The target is the aconitase X swivel domain-containing protein from Micrococcales.

Target sequence: MTVVSGHGRVLVGGKAEGEVLRCTQAISGWGGIDPKTGAIVETRHPQRGSVLTGKILVIPGAKGSSGWSGQFHIAKVLGTQPAAIITSSMNSKLALGLQVLGVPALIEVDDRVHAALQDGARARIDDGRVKVWVQGEETGDDDV

Starting binder sequence: MKKTLEEYKEEVYKKYDTAKSLEELEDFLEDFFEEVKETIPNPEDLVALFYFMKEMHKKFQELQ

In silico complex, binder last:
Amino acid sequence: MTVVSGHGRVLVGGKAEGEVLRCTQAISGWGGIDPKTGAIVETRHPQRGSVLTGKILVIPGAKGSSGWSGQFHIAKVLGTQPAAIITSSMNSKLALGLQVLGVPALIEVDDRVHAALQDGARARIDDGRVKVWVQGEETGDDDV
Amino acid sequence: MKKTLEEYKEEVYKKYDTAKSLEELEDFLEDFFEEVKETIPNPEDLVALFYFMKEMHKKFQELQ
Repeated sequence: MTVVSGHGRVLVGGKAEGEVLRCTQAISGWGGIDPKTGAIVETRHPQRGSVLTGKILVIPGAKGSSGWSGQFHIAKVLGTQPAAIITSSMNSKLALGLQVLGVPALIEVDDRVHAALQDGARARIDDGRVKVWVQGEETGDDDV
Repeated sequence: MKKTLEEYKEEVYKKYDTAKSLEELEDFLEDFFEEVKETIPNPEDLVALFYFMKEMHKKFQELQ
């Protein structure tokens, strides 16, 4: 177990902790997520079927179109939202959605930390501070 | 405005039926939801409307 620490630029402040759900492809607003289930439903997406509820969602950004504000509003109403969002890019539609959602959100996370944010890792966000507990080769003595 | 859930769905369907591109429909849906989300007090109705909007978007997209 390896701990990687660093920073990102705060879009929405706050604290969150959870399992990382890493998306290597962007998600669209209208067709990408099912707010009732919290599942990624984007056609041909590597994480299709994965549930993002309560996780640290790591995405490259929004794919094209609108729908983020409404989608996140409904997810919040239903309690299926992620614990936090880390994105590599931003557009105005995703930005509006993040404000509506109100969970911690970061952009421009340090490269080392971003590389560590892989599926099954655990992460903690405290405003702009990020810690990642990396799943990987276990040595048994990394606890020190 | 005191519209029923079904009246809101009818507005969405009319746009679905008349929009000339996916972008036009998407722009309408975003603006429409932002306008009505504060008007519909019942969460179940708001969720139902949003899912109708998602259905119309999906159907339009499949026709492209």

Everything below, structures and binding effects alike, was computed by models rather than measured, and experiments might show something different.

## V47W/Y51N

This variant changed two helix 3 residues of the starting binder, V47W and Y51N, and ranked worse in the prediction. V47 had packed on the target's I74 and L78, while Y51 had hydrogen-bonded to D34 and the backbone of K36 and packed on D34, P35 and K36. In the variant the binder settled in a different pose, with W47 against the target's R9, L11, M90 and I107 and N51 without a steady partner. Tryptophan's much larger size may have disfavored the original placement, but the pair was not separated here. The starting design stayed the current lead.

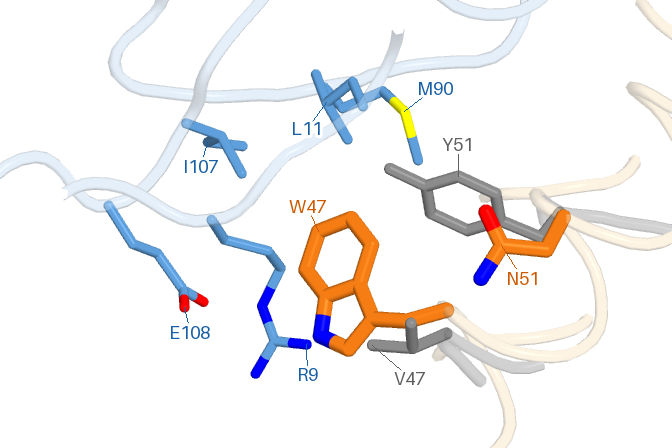
The V47W and Y51N mutations, old side chains gray and new ones orange, with the old binder laid onto the new pose and target residues R9, L11, M90, I107 and E108 in blue. Here and below, any dashes link polar atoms that lie close in one sampled model; the text follows the consensus of the predictions, so the two can differ.

## E30D/L46Y

E30D on helix 2 was joined with L46Y on helix 3, and the variant was computed to be far less favorable than the current lead. E30 had packed on the target's S66 and hydrogen-bonded to the backbone of G67; L46 had packed on I74. The model offered no reliable placement for the variant, so its new contacts cannot be read. Tyrosine is bulkier and more polar than leucine, which may have suited the contact with I74 poorly, though this variant alone cannot assign the loss. The lead did not change.

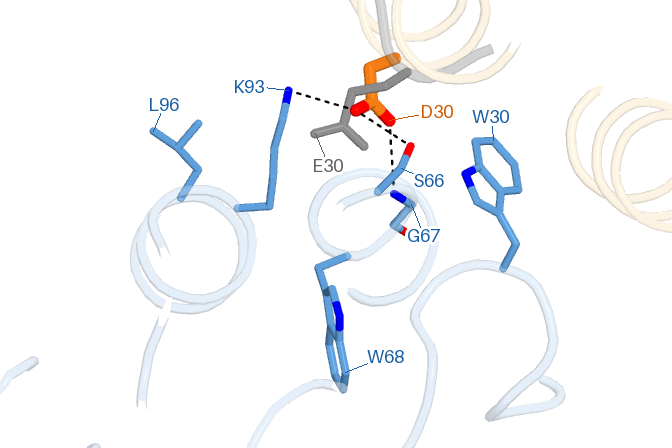
The E30D mutation, with target residues W30, S66, G67, W68, K93 and L96.

## L29Y

The single mutation L29Y, on helix 2, came out far behind the current lead in the prediction. L29 had packed on the target's W30, an aromatic residue in a loop. The variant had no dependable modelled pose, leaving nothing to compare directly. Tyrosine is larger than leucine and carries a polar hydroxyl, so the likeliest problem is bulk at a spot that held a compact hydrophobic side chain. L29 was kept.

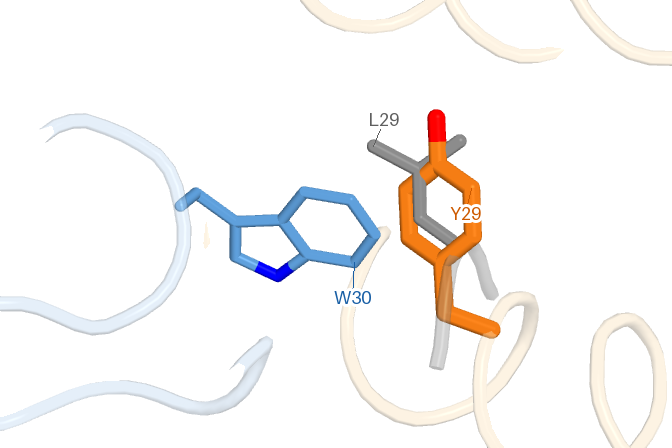
The L29Y mutation laid onto the earlier design's pose, with target residue W30.

## F33E/K37Y

Two helix 2 positions were altered together, F33E and K37Y, and the variant was expected to be a much weaker binder. F33 had packed on the target's G70, H73 and I74, with K37 also resting on H73. No trustworthy pose emerged. Replacing an aromatic side chain with a charged one probably removed favorable hydrophobic contact around I74, but K37Y may have contributed too. The starting design remained the lead.

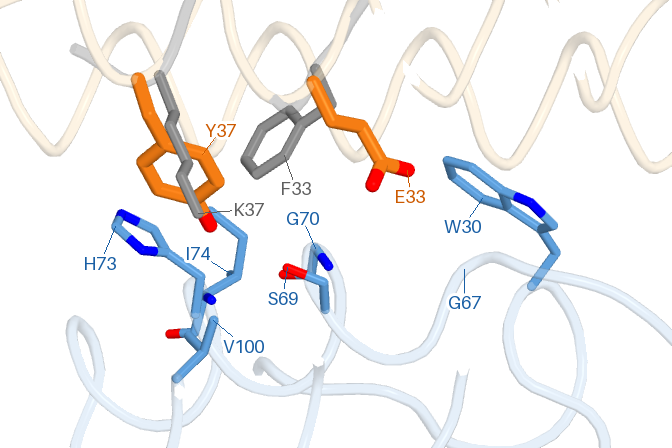
The F33E and K37Y mutations laid onto the earlier design's pose, with target residues W30, G67, S69, G70, H73, I74 and V100.

## E30G/K37L

This variant carried E30G and K37L, both on helix 2, and ranked far worse than the current lead. E30 had packed on the target's S66 and hydrogen-bonded to the backbone of G67, while K37 had packed on H73. Again the model could not place the binder with confidence. Glycine has no side chain with which to replace E30's contacts, a plausible part of the loss, though the share due to K37L is unknown. Neither mutation was carried forward.

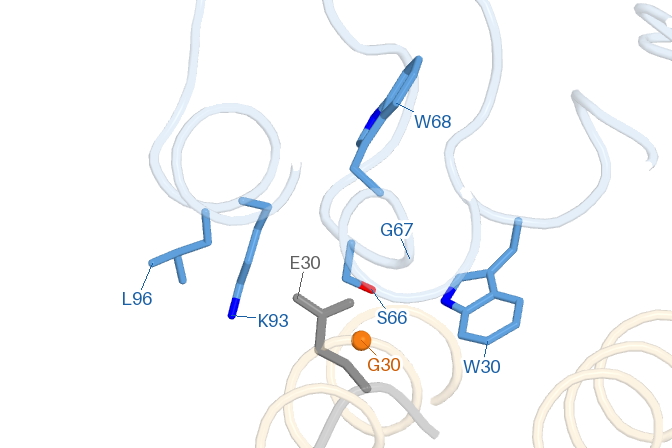
The E30G mutation, with target residues W30, S66, G67, W68, K93 and L96.

## E30G/F50L

E30G was tried again, now with F50L on helix 3, and this variant was computed to be less favorable than the current lead. G30 kept only marginal contact with the target's W30 and S66. L50 still packed on W30, G70 and I74 but lost F50's contact with Q71, and K54 gained a hydrogen bond to Q71. The missing side chain at position 30 and the loss of an aromatic ring at position 50 could each have cost something; the pair leaves that open. The lead stood.

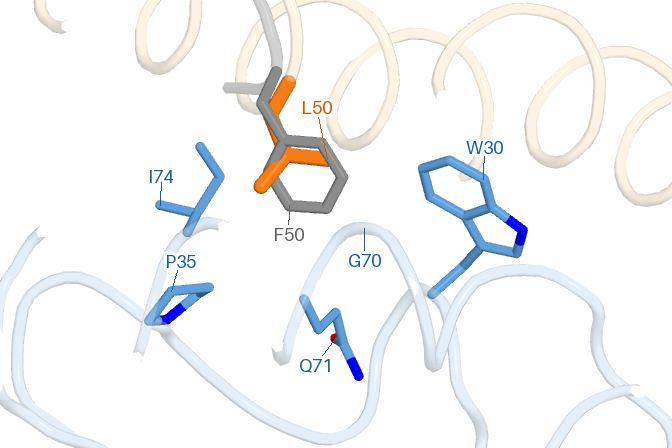
The F50L mutation, with target residues W30, P35, G70, Q71 and I74.

## E26D/K54L

E26D on helix 2 and K54L on helix 3 were combined, and the variant ranked far worse. E26 had packed on the target's W30 and hydrogen-bonded to S65, whereas K54 had hydrogen-bonded to the backbone of W30 and I33. The predicted pose was too uncertain to show what replaced those contacts. Aspartate keeps glutamate's charge but is shorter, so reduced reach at position 26 is one possible cause, not an isolated one. Both original residues stayed.

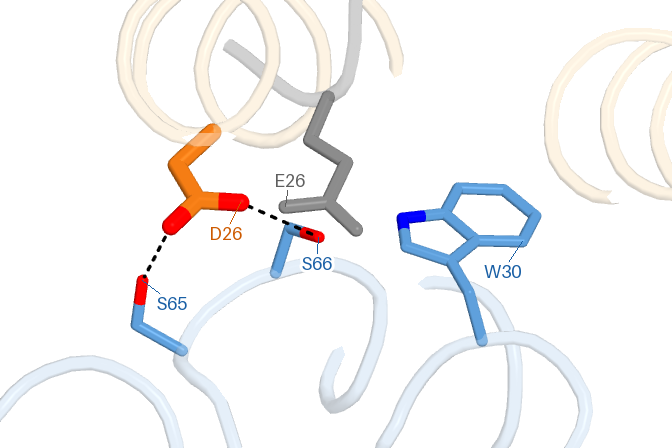
The E26D mutation, with target residues W30, S65 and S66.

## P43K/F50Y

P43K and F50Y, both on helix 3, gave a variant that came out ahead of the current lead in the prediction. P43 had made only slight contact with the target's V77; K43 packed on it. Y50 kept F50's contacts with G70, Q71 and I74, and exchanged W30 for P35. Elsewhere, Y51 lost its packing on P35 and K54 its hydrogen bond to the backbone of W30. Tyrosine retains the aromatic ring while adding polarity, which may fit this mixed surface, but the gain belongs to the pair. Both mutations were carried forward.

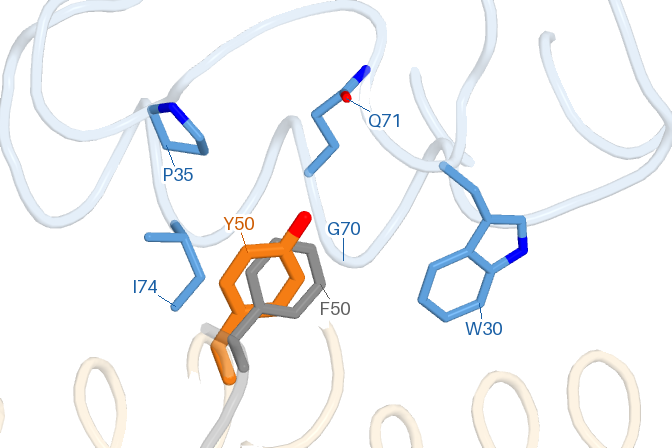
The F50Y mutation, with target residues W30, P35, G70, Q71 and I74.

## K54L

Made alone on the new lead, K54L was expected to give a stronger binder, and it became the next lead. K54 had hydrogen-bonded to the backbone of the target's I33. L54 gave that up and packed on W30 and G31 instead, while Y50 lost its contact with P35. A hydrophobic side chain beside the tryptophan probably repaid the lost hydrogen bond. The result also makes K54L a less likely culprit in the earlier pairing with E26D, although the background had changed.

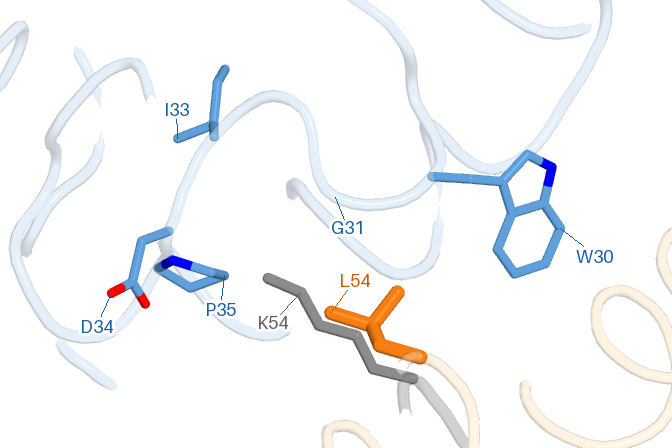
The K54L mutation, with target residues W30, G31, I33, D34 and P35.

## E34L/P41E

The next variant joined E34L on helix 2 with P41E in the loop between helices 2 and 3, and it ranked better than the current lead. E34 had hydrogen-bonded to the target's S69; L34 packed on S69 and L96. Position 41 had no steady target contact before or after. Around them, E30 gained a hydrogen bond to S69 but lost its packing on S66, F33 reached S69, and K37 packed on V100. Leucine's hydrophobic match with L96 is a reasonable explanation, but P41E was not tested separately. Both mutations entered the lead.

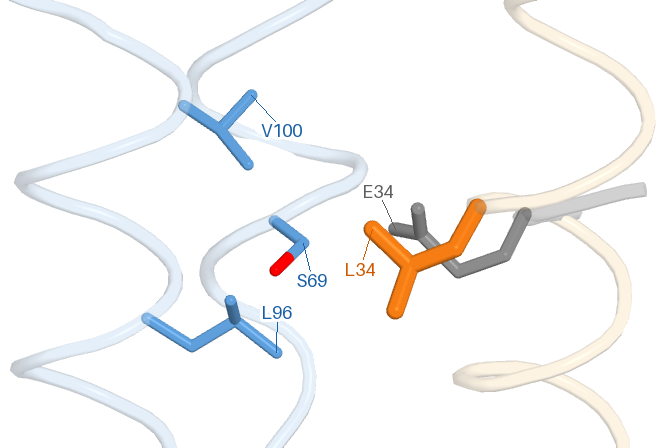
The E34L mutation, with target residues S69, L96 and V100.

## V47W

V47W returned as a single mutation on the current lead, and the variant was computed to be far less favorable. W47 kept V47's contacts with the target's I74 and L78 and added P35 and K36, so local contacts alone do not explain the drop. Meanwhile E30 lost its packing on K93, F33 on S69, and K37 on V100. The larger ring system may have disturbed the surrounding fit. V47 was retained.

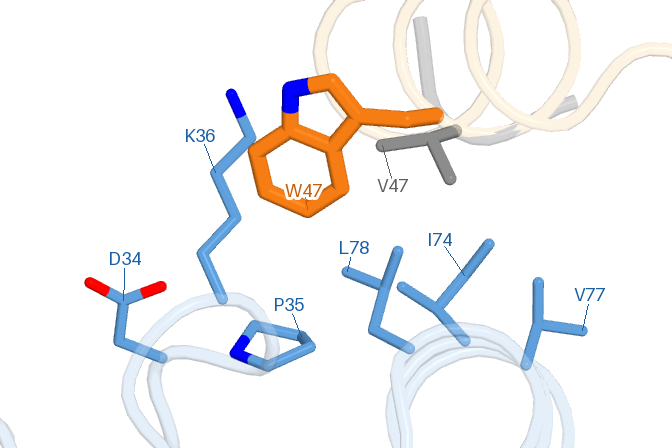
The V47W mutation, with target residues D34, P35, K36, I74, V77 and L78.

## L29A/L34V

Two helix 2 leucines were trimmed, L29A and L34V, and the variant came out far behind the current lead. A29 still packed on the target's W30, and V34 kept L96 but lost S69. E26 moved from W30 to S66, E30 regained packing on S66, and the binder's D27 formed a salt bridge with K93. Smaller side chains offer less hydrophobic surface, which may outweigh these gains, but the two mutations cannot be told apart. Both leucines stayed.

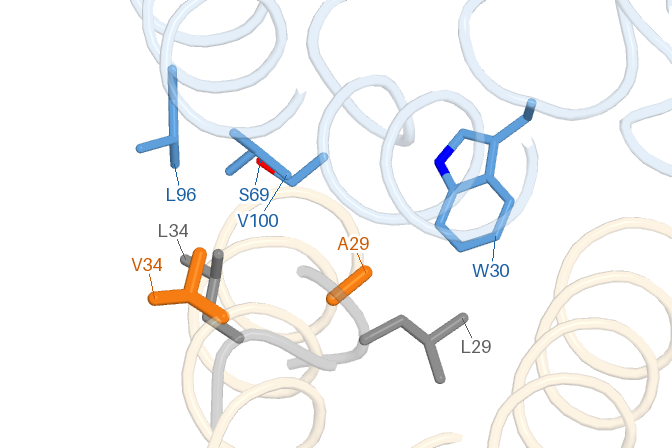
The L34V and L29A mutations, with target residues W30, S69, L96 and V100.

## E26Y

E26Y, on helix 2, was expected to bind much more weakly than the current lead. E26 had packed on the target's W30, while Y26 packed on S66 instead. F33 also lost S69, and L54 lost G31. The extra bulk and missing negative charge may both matter; the contacts do not settle which. The lead kept E26.

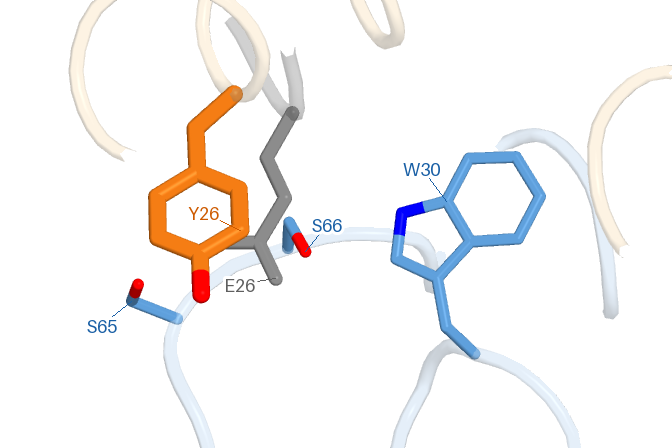
The E26Y mutation, with target residues W30, S65 and S66.

## Y51V

With Y51V on helix 3, the variant ranked worse than the current lead. Y51 had hydrogen-bonded to the target's D34 and the backbone of K36 and packed on K36; V51 had no steady contact. Y50 gained a hydrogen bond to the backbone of Q71 but lost its packing on P35. Valine's side chain cannot form hydrogen bonds, the probable reason for the decline. Y51 was kept.

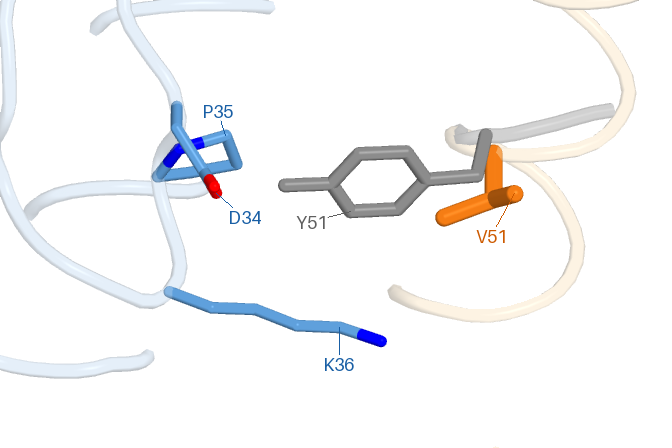
The Y51V mutation, with target residues D34, P35 and K36.

## F52Y

F52Y, also on helix 3, ranked about level with the current lead. Neither F52 nor Y52 had a steady target contact, consistent with an added hydroxyl making little difference to predicted binding. The mutation was not carried forward.

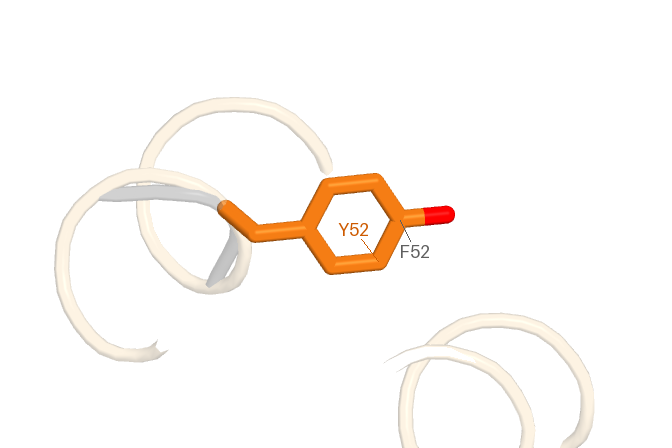
The F52Y mutation, with no target residue close enough to be drawn.

## F33H

F33H, on helix 2, was computed to be far less favorable than the current lead. F33 had packed on the target's S69, G70, H73 and I74, but the variant had no pose firm enough to interpret. Histidine is aromatic yet smaller and more polar than phenylalanine, so weaker hydrophobic contact is a likely factor. F33 remained.

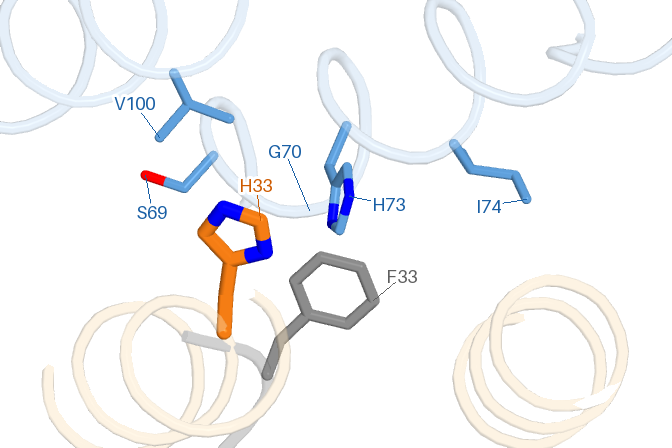
The F33H mutation, with target residues S69, G70, H73, I74 and V100.

## E30D

E30D, now tested alone on helix 2, left the predicted ranking essentially unchanged. E30 had hydrogen-bonded to the target's S69 and the backbone of G67 and packed on K93. D30 kept the G67 interaction, lost the one with S69 and formed a salt bridge with K93. Preserving the negative charge may explain the near balance. E30 stayed in the lead.

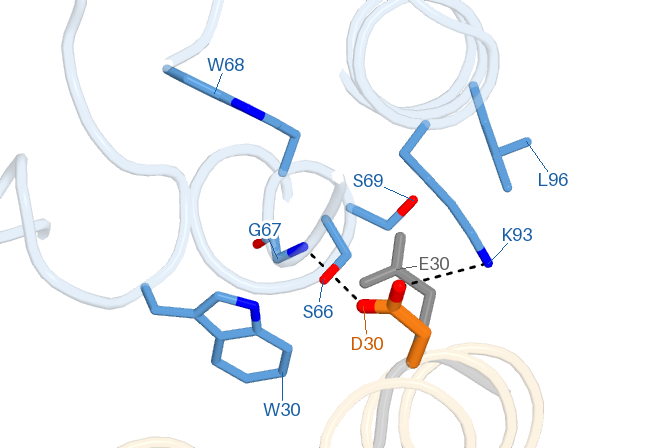
The E30D mutation, with target residues W30, S66, G67, W68, S69, K93 and L96.

## K43I/L46V

K43I and L46V, both on helix 3, produced a variant that ranked worse than the current lead. K43 had packed on the target's V77, but I43 had no steady contact. V46 still packed on I74, as L46 had, while F33 lost S69. Isoleucine's shorter side chain may not reach V77, though L46V could also have contributed. Neither was adopted.

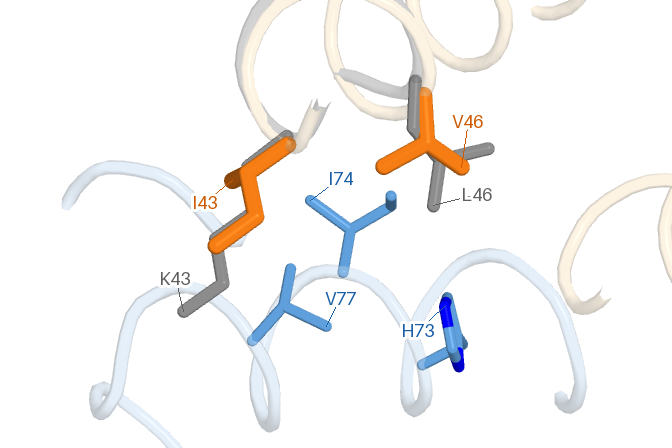
The L46V and K43I mutations, with target residues H73, I74 and V77.

## The overall best

The best design overall was the lead set by E34L/P41E. It carried P43K, F50Y, K54L, E34L and P41E, and was predicted to be a far stronger binder than the starting design.

Final binder sequence: MKKTLEEYKEEVYKKYDTAKSLEELEDFLEDFFLEVKETIENKEDLVALYYFMLEMHKKFQELQ

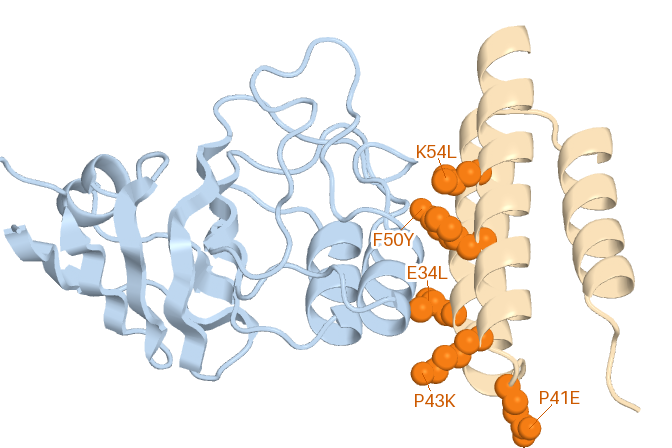
The whole final complex, target pale blue and binder pale orange, with the side chains that differ from the start as orange spheres.

## What this target wants from a binder

The predictions favor a two-helix interface with a hydrophobic center and selected polar contacts around it. Near the target's W30, they favor leucine at binder positions 29 and 54. L54 has the clearest support, since K54L improved the ranking alone. At 29, tyrosine fared far worse, and alanine did too, though only alongside L34V.

Against the target helix containing S69, H73 and I74, phenylalanine at 33 looks important: histidine ranked far worse alone, as did glutamate in a pair. Valine at 47 is favored over tryptophan, which lost ground both times. Leucine at 46 and 34, tyrosine at 50 and lysine at 43 belong to the best design, but their individual effects remain tied to paired mutations.

Polar needs are more local. Position 51 favors tyrosine, which can both pack and hydrogen-bond near D34 and K36. Position 30 favors an acidic side chain near G67 and K93; glutamate and aspartate ranked about equally, while both glycine variants, each paired, fell behind. Glutamate is favored over tyrosine at 26, and aspartate there is doubtful.

The predictions therefore advise against oversized side chains at 29 and 47, polar replacements at 33, and loss of hydrogen-bonding ability at 51. Position 52, away from the target, appears tolerant of the one change tried.